Target, a Pseudomonas 3'-5' exonuclease: MVKLYRLQCRSLNPFLKPFTFVLDQMETIEIILVVIDLETLEIVDEFQRFVRPQINPILIDFCKALTSIEQSDVDGASTYAEVGQELGAFIARYPNAAWASWGNYDARQLERDAGFAACPSLFSGLQHFNVRKWHKGLYDDQPRSLKETLESLGLVWEGTYHRGIDDARNVTSIIKEMLG

Starting antibody Fv: VH: QVQLLESGGKLVKPGGSLRLSCAASGFTENIRMSIWIRQAPGKGLEWISYISRSGGYKIYADSLMGRFTISRDNAKNSLYLQMNSLRTEDTAVYYCARQLGLLAFIPPFPPPLEHWGQGTLVTVSS VL: DIVMTQSPLSLPVTPGEPASISCRSSQSLLLFEGNNGLEWYLQKPGQSPQLLIYLASNRQSGVPDRFSGSGSGTDFTLKISRVEAEDAGVYYCMQSLKVKRTFGGGTKVEIK

Structure prediction before any mutation:
């Protein structure tokens, strides 16, 4: 199972700059999950939801520019806890699954969001794989980014919108290449 | 029953070229044939090359000095080794191998080599 | 490259007795979740190599219980609890930590 989500990078703390690295106040605004069958190596399902931020409901310009997510995308969206129930039902369809992300950031952010929402972490109890570390373990190359890693394997970036769904699909392509 | 069959091994003169092929039978999907290994007469096993699933990443043993090229044709379920500028020390039985697919639950390791072909003998001699 | 060193190079064994083969790597083969990227192969006389053990300790399907693998990090052992005539051949360890794999030099097990 491959998962990637996009996290907003903002803070409304008046004693901190809006563009500083204040990770303890960041909230997830989009969750994207791509499911791969490890026997066939095919994508068999996808999950995408925008998430309404609770602590800092107004997106700052930096976050909107970085993610291409508009305020209207999140204003009508479900909360983290509500999306979590939908995601829990989705994950339950794939027993004995694991999840993967490009690095450890996504795992740490989901733990922060669960703390904010006073609910369990979305992937609690599932094994996590850090794909960046996985690639570094297998190959002598040391590319720095997801795109550079994809290109080092001779793969072509796939995507039409520069969104989290494209990141999840490209991480899937790396996993397929490493498993094949 | 899964079988891997190497072909193309023969006697060649030093400086010559040779192309080895590996085909599988008993599979509907052979996308995990990715490795060549050789064994000189009376010697141990030597891994010599790997190619990734898409063919976009290739790596070789340093001992080959850039003289060999691995390739694959996924539509034909085939793996190839182009051998150029052959030397007497390239005399060996050449094996292709298929990785075990069911170990996908234990990333990040490359899957073990579950199936080996019978080997094809390359002799490089004047 | 990761260098794999086997000992002994030759191991004469009386049928029914135990055998032990050592493999040492130039760097740790331990990776995620306590797993080690190490495999054992047997090449019987006149045959292609066959997989015995993967991830240091897991027996491949069809491999008899008398074969067991152990070790972690840089030091690994293959044990045969009671050697049989059909166990004769050359045993190789191989690191599978990297896609650029490397074999040990081999240990020839001879039945006396």
């Amino acid at each position: 199972m491959v998962k990637l989500y996009r996290l907003q990078c903002r803070s409304l703390n008046p004693f901190l700059k809006p563009f500083t690295f204040v990770l303890d106040q960041m909230e997830t605004i989009e969750i994207i999950l791509v499911v791969i069958d490890l026997e066939t190596l095919e994508i068999v399902d996808e999950f995408q939801r925008f998430v309404r931020p609770q602590i800092n409901p107004i997106l700052i310009d930096f976050c909107k520019a970085l993610t291409s997510i508009e305020q209207s995308d999140v204003d009508g969206a479900s909360t983290y806890a509500e999306v979590g129930q939908e995601l829990g039902a989705f994950i339950a369809r794939y027993p004995n699954a694991a999840w993967a992300s490009w690095g450890n950031y996504d795992a740490r952010q989901l733990e922060r969001d669960a703390g904010f929402a006073a609910c369990p972490s979305l992937f609690s109890g599932l094994q996590h794989f850090n794909v960046r570390k996985w690639h570094k373990g297998l190959y002598d190359d040391q590319p720095r980014s997801l795109k550079e890693t994809l290109e080092s394997l001779g793969l072509v970036w796939e995507g039409t919108y520069h969104r989290g769904i494209d990141d999840a699909r490209n991480v899937t392509s790396i996993i397929k290449e490493m498993l094949g | 029953q899964v079988q891997l069959l190497e072909s193309g091994g023969k006697l060649v003169k030093p400086g010559g070229s040779l192309r080895l092929s590996c085909a599988a039978s008993g599979f509907t999907e052979n996308i995990r044939m990715s490795i060549w290994i050789r064994q000189a007469p009376g010697k141990g096993l030597e891994w010599i090359s790997y190619i990734s699933r898409s063919g976009g990443y290739k790596i070789y043993a340093d001992s080959l000095m850039g003289r060999f090229t691995i390739s694959r044709d996924n539509a034909k379920n085939s793996l190839y080794l182009q051998m150029n500028s052959l030397r007497t020390e390239d005399t060996a039985v050449y094996y292709c191998a298929r990785q075990l697919g069911l170990l996908a639950f234990i990333p990040p390791f490359p899957p073990p080599l579950e199936h080996w072909g019978q080997g094809t003998l390359v002799t490089v001699s004047s | 490259d990761i260098v794999m060193t086997q000992s002994p190079l030759s191991l004469p064994v009386t049928p029914g007795e135990p055998a032990s083969i050592s493999c040492r790597s130039s760097q740790s083969l331990l990776l995620f979740e306590g797993n080690n990227g190490l495999e054992w192969y047997l090449q019987k006389p006149g045959q292609s190599p066959q997989l015995l053990i993967y991830l240091a300790s897991n027996r491949q399907s069809g491999v008899p219980d008398r074969f067991s693998g152990s070790g972690s990090g840089t030091d690994f052992t293959l044990k045969i609890s009671r050697v049989e005539a059909e166990d004769a051949g050359v045993y190789y360890c191989m690191q599978s930590l990297k896609v650029k794999r490397t074999f040990g030099g081999g240990t020839k097990v001879e039945i006396k």

The site spanned the target's helical residues W134 to Y139, L153 and K176 to L179, along with the terminal G180 and nearby loops and strands. Heavy-chain CDR-H2 lay against target E177, Y139 and L153, CDR-H3 against W134 and L138, and the light chain against Q127 and the stretch from K133 to Y139. Numbering is sequential along each chain. All structures and effects on binding were computed, not measured. Each design was made from the best so far, the incumbent, and compared with it.

## Design 1

The variant with heavy-chain F105→G and P107→V was predicted to bind neither better nor worse than the incumbent. F105 had only grazed target L38, N96 and F129, and glycine made no lasting contact. V107 brushed target F129, as proline had, but no longer W134. These light contacts seemed dispensable.

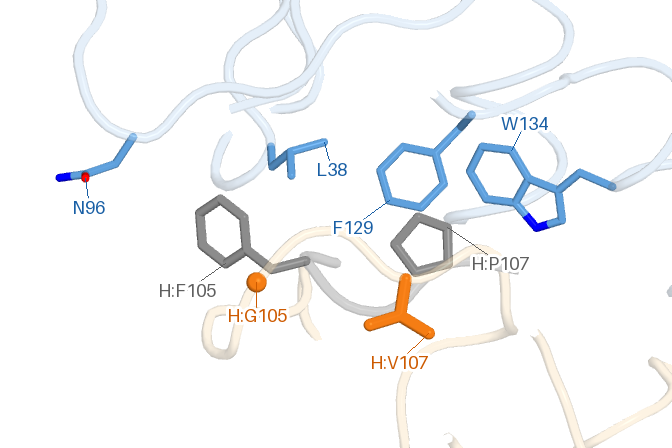
Heavy-chain F105→G and P107→V near target L38, N96, F129 and W134, with old side chains gray, new ones orange and target residues blue. Throughout, dashed lines are the polar contacts of just the one model drawn; the text follows the consensus of the predictions, so the two can differ.

## Design 2

With heavy-chain S52→F and P111→S, the binder was expected to bind far less strongly. S52 had hydrogen-bonded to target E177, while P111 had just reached target L179. The variant could not be placed reliably. Phenylalanine is bulky and has no hydroxyl to offer a carboxylate, making it the likelier cause, though neither change was tried alone.

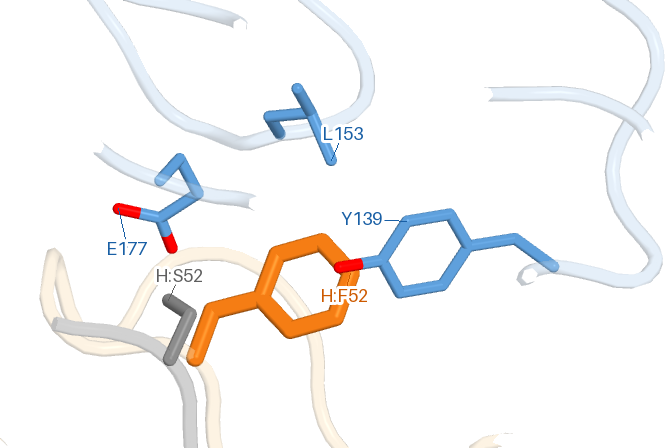
Heavy-chain S52→F with target Y139, L153 and E177.

## Design 3

In the variant with heavy-chain Y57→F and P108→I, the modelled interaction was preserved. F57 rested on target Y139 and L153 as tyrosine had, suggesting that the hydroxyl mattered little. I108 kept the backbone hydrogen bond and packing with target W134 and also reached F129. Light-chain K98 gained a salt bridge to target D140, while light-chain F32 lost W134.

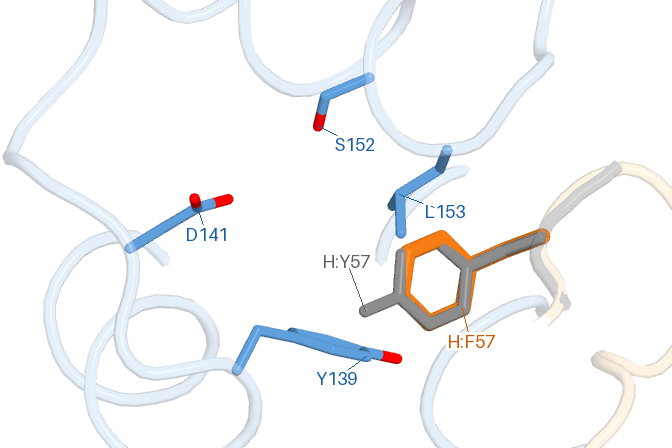
Heavy-chain Y57→F with target Y139, D141, S152 and L153.

## Design 4

Heavy-chain R32→Y with S54→T was a non-event for predicted binding. Y32 lay against target G180 just as arginine had. T54 retained both the backbone and side-chain hydrogen bonds to target E177 and added some packing. Threonine keeps serine's hydroxyl at the cost of only a methyl group, which probably explained why it fitted.

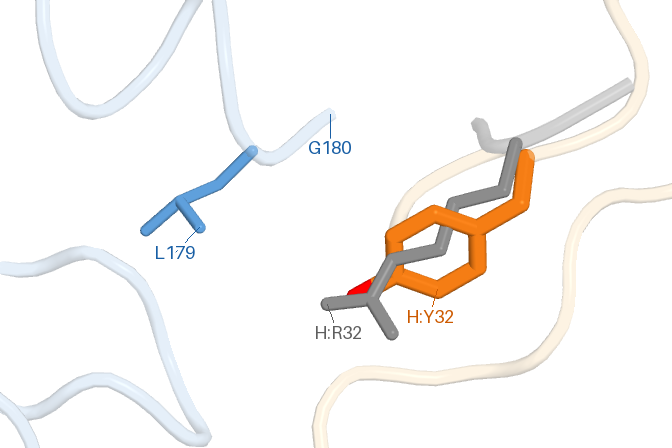
Heavy-chain R32→Y with target L179 and G180, the old binder laid onto the new pose.

## Design 5

When the binder carried heavy-chain P108→V and light-chain F32→L, its computed affinity held steady. V108 gave up proline's hydrogen bond and packing with target W134. L32 stayed against target K133 but also lost W134. Since both let go without evident cost, their contacts with that tryptophan appeared to contribute little.

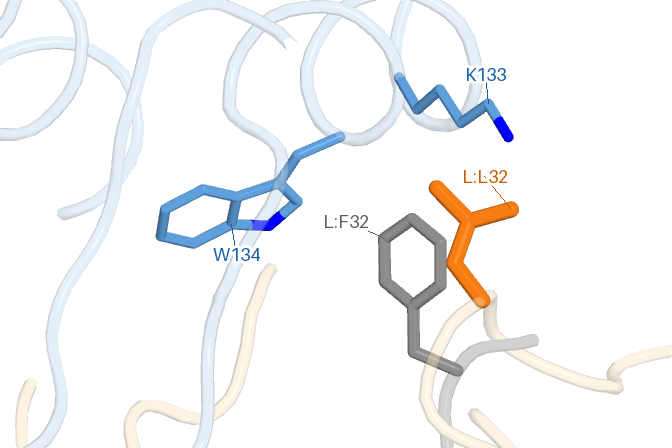
Light-chain F32→L with target K133 and W134.

## Design 6

The variant with heavy-chain S54→W and Y57→V looked, in the prediction, like a far worse binder than the incumbent. S54 had hydrogen-bonded to target E177, and Y57 had covered target Y139 and L153. No trustworthy pose emerged. Tryptophan may have crowded a space that suited serine and threonine, but the smaller side chain at 57 could not be ruled out from this design.

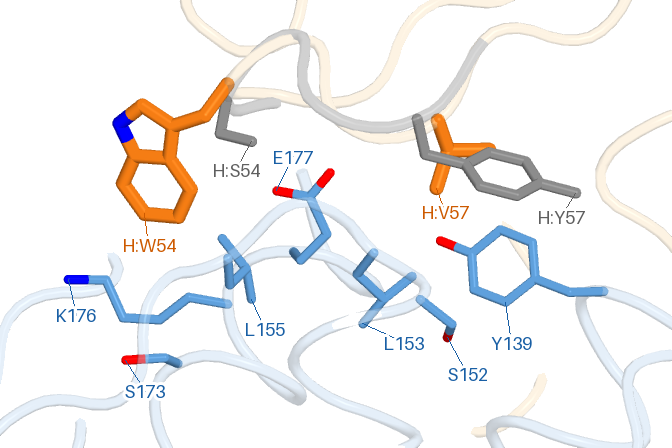
Heavy-chain S54→W and Y57→V with target Y139, L153, K176 and E177.

## Design 7

Changed by heavy-chain G55→H and light-chain V99→Y, the binder was predicted to hold the target much less strongly. G55 had sat at the edge of target E177. V99 had made a backbone-to-backbone hydrogen bond with target L138 and leaned on Y139. The new complex was too uncertain to read. Both changes added a ring where the backbone ran close to the target, so either might have obstructed that approach.

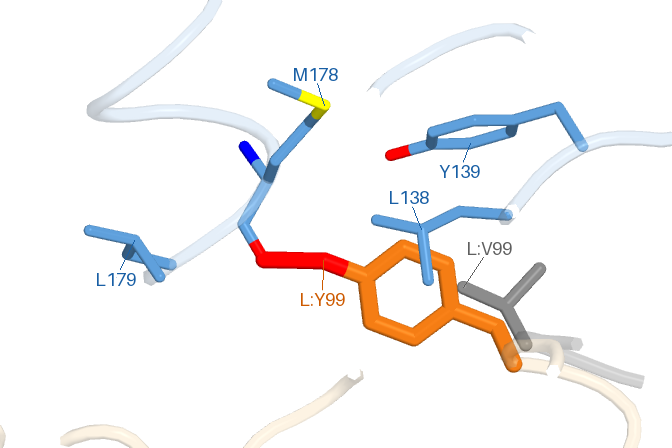
Light-chain V99→Y with target L138, Y139, M178 and L179.

## Design 8

In the variant with heavy-chain L102→M and light-chain F32→M, the predicted interaction was essentially unchanged. Neither leucine nor methionine at 102 engaged the target consistently. M32 only skimmed target K133, where phenylalanine had lain against both K133 and W134. As in design 5, the aromatic ring seemed unnecessary.

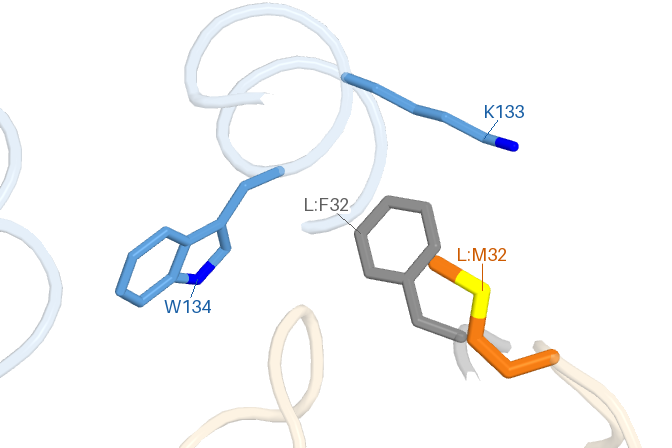
Light-chain F32→M with target K133 and W134.

## Design 9

Heavy-chain Y57→I with light-chain E33→H amounted to neither gain nor loss in the model. I57 still met target Y139 and L153, so an aliphatic side chain could cover that patch. Heavy-chain Y50 now hydrogen-bonded to and rested on target Y139, perhaps using room the old ring had vacated. H33 had a looser contact with target Q127 than glutamate had. The starting design remained the incumbent.

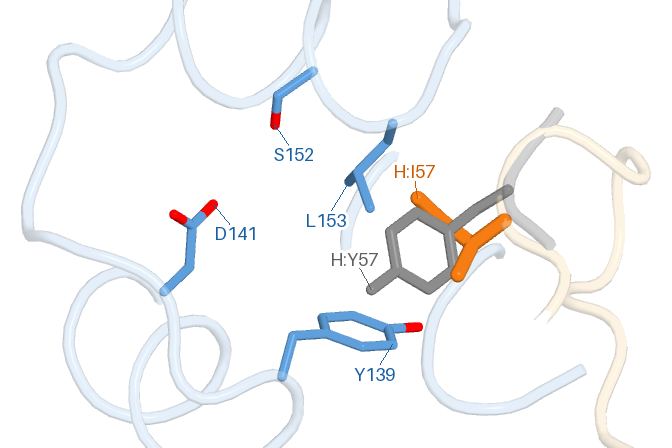
Heavy-chain Y57→I with target Y139, D141, S152 and L153.

## Design 10

Once the binder carried heavy-chain Y57→V and light-chain V99→A, its predicted affinity rose, and it became the incumbent. V57 kept target Y139 but lost L153. A99 preserved the backbone hydrogen bond to target L138 and nestled against both L138 and Y139, possibly because a methyl group allowed a closer fit. Heavy-chain Y50 again bonded to target Y139, and light-chain K98 formed a salt bridge with target D140.

Each of those last contacts had appeared in a design that made no headway, so neither alone explained the gain, and the two changes shared the credit. Valine's acceptance here also pointed to S54→W as the problem in design 6.

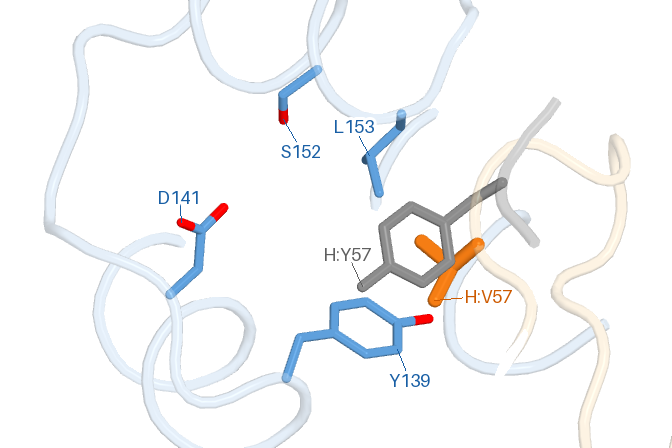
Heavy-chain Y57→V with target Y139, D141, S152 and L153.

## Design 11

The variant with heavy-chain R32→I and R53→S looked like a far worse binder in the model. In the incumbent, R32 hydrogen-bonded to the backbone of target L38, whereas I32 merely lay against G180. R53 had stretched across target K176, E177 and G180, with a backbone-to-backbone bond to E177. S53 hydrogen-bonded to E177 and touched G180, but covered less.

Removing the positive charge beside target K176 did not rescue the pair. Tyrosine had been tolerated at 32, so the loss of reach at 53 was a plausible cause, though unproven.

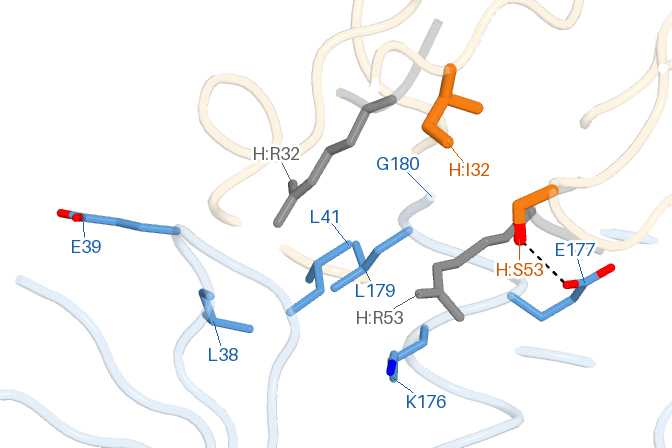
Heavy-chain R32→I and R53→S with target L38, L41, K176, E177 and G180.

## Design 12

With heavy-chain L103→I and A104→I, the binder was expected to bind about as strongly as the incumbent. L103 had been in faint contact with target M1 and E39, and A104 with M1. Neither isoleucine settled against the target, so the extra hydrophobic bulk apparently had nothing to bury itself against.

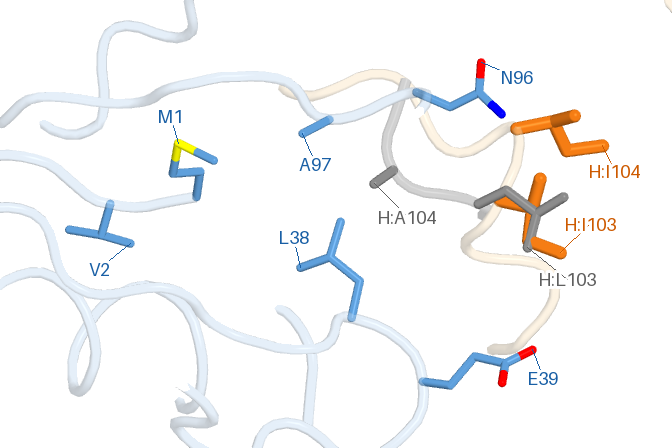
Heavy-chain L103→I and A104→I with target M1, V2, L38 and E39.

## Design 13

In the variant with heavy-chain G101→L and P111→L, the modelled interaction was strengthened, and both changes were carried forward. Glycine had scarcely reached target L38, while L101 pressed against L38 and L179. L111 took over proline's contact with L179. Leucines facing leucines probably buried more nonpolar surface, although the changes were not separated. Heavy-chain G56 also gained a backbone hydrogen bond to target E177, and heavy-chain I106 reached target A98.

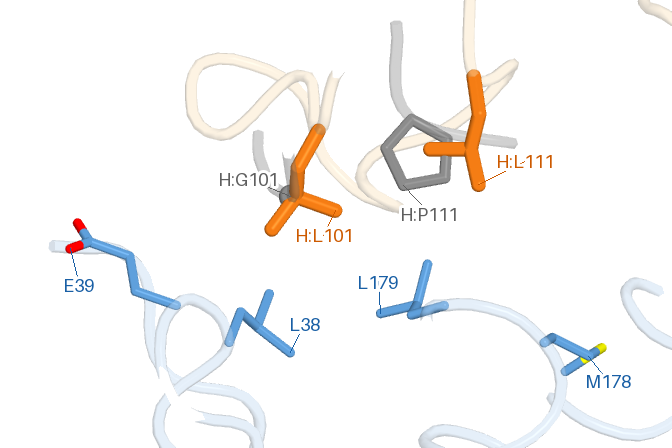
Heavy-chain G101→L and P111→L with target L38, E39, M178 and L179.

## Design 14

Heavy-chain V57→K with light-chain F32→M was a gain for predicted binding and gave a new incumbent. K57 kept target Y139 and recovered L153, presumably through its long aliphatic stem, as no salt bridge appeared. Light-chain position 32 had no persistent target contact before or after. That made lysine the likelier contributor, but earlier residues at 57 had also reached L153, so the contacts explained the gain only partly.

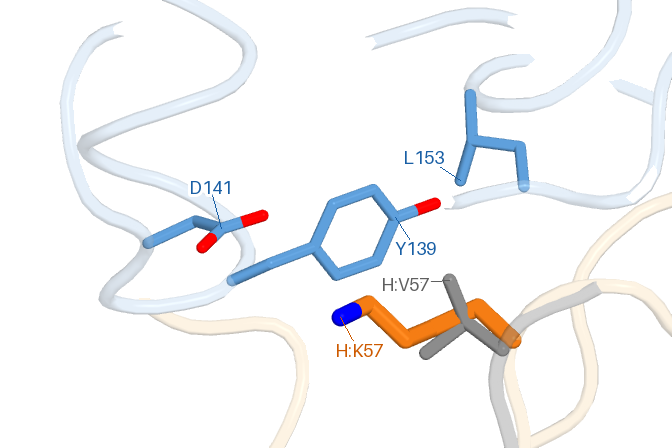
Heavy-chain V57→K with target Y139, D141 and L153.

## Design 15

When the binder carried heavy-chain S52→N and P107→T, its computed affinity fell sharply. N52 still hydrogen-bonded to target E177 and added a bond to the backbone of L153, but the pose shifted. Heavy-chain R53 lost its backbone-to-backbone pairing with target E177, and heavy-chain G56 lost its bond to that residue. T107 abandoned target F129 and W134, against which proline had by now settled. Either a larger residue at 52 or the lost nonpolar contact could have unseated the binder.

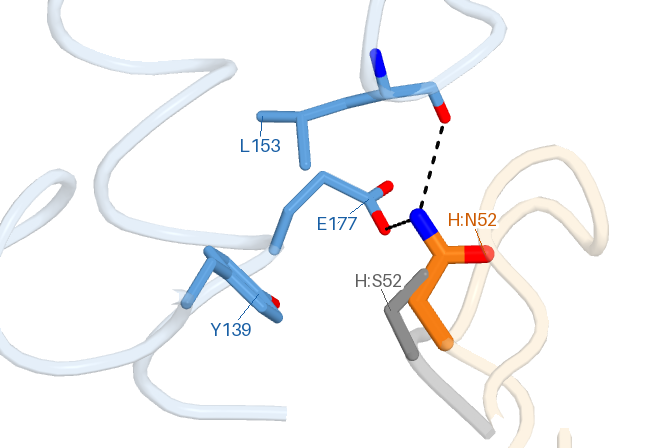
Heavy-chain S52→N with target Y139, L153 and E177.

## The final design

Design 14 was the best overall, predicted to bind far better than the start and with a confidently modelled interface. It carried heavy-chain Y57→K, G101→L and P111→L, and light-chain F32→M and V99→A.

Final sequence: VH: QVQLLESGGKLVKPGGSLRLSCAASGFTENIRMSIWIRQAPGKGLEWISYISRSGGKKIYADSLMGRFTISRDNAKNSLYLQMNSLRTEDTAVYYCARQLLLLAFIPPFPLPLEHWGQGTLVTVSS VL: DIVMTQSPLSLPVTPGEPASISCRSSQSLLLMEGNNGLEWYLQKPGQSPQLLIYLASNRQSGVPDRFSGSGSGTDFTLKISRVEAEDAGVYYCMQSLKAKRTFGGGTKVEIK

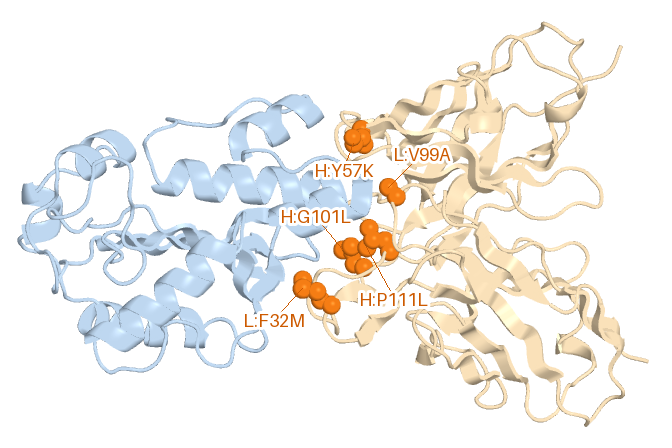
The final complex, with the target pale blue, the binder pale orange and side chains that differ from the start as orange spheres.

## What the target wanted

The predictions favored a close fit around target E177, with serine at heavy-chain 52, serine or threonine at 54, a long arginine at 53, and backbone hydrogen bonds from the same loop. At target L138 and Y139, they favored a small light-chain residue 99 and heavy-chain Y50. Heavy-chain 57 accepted varied side chains with nonpolar surface, lysine featuring in the best design. Leucines at heavy-chain 101 and 111 suited the patch around target L179, and light-chain K98 complemented target D140.

Heavy-chain 102 to 105 and 108, and light-chain 32 and 33, appeared more forgiving. The changes to avoid were larger residues at heavy-chain 52, rings at heavy-chain 54 or 55 or light-chain 99, and a shortened heavy-chain 53, with caution also due over a polar residue at heavy-chain 107. Each of these was tried alongside another change, so its individual cost remained an inference.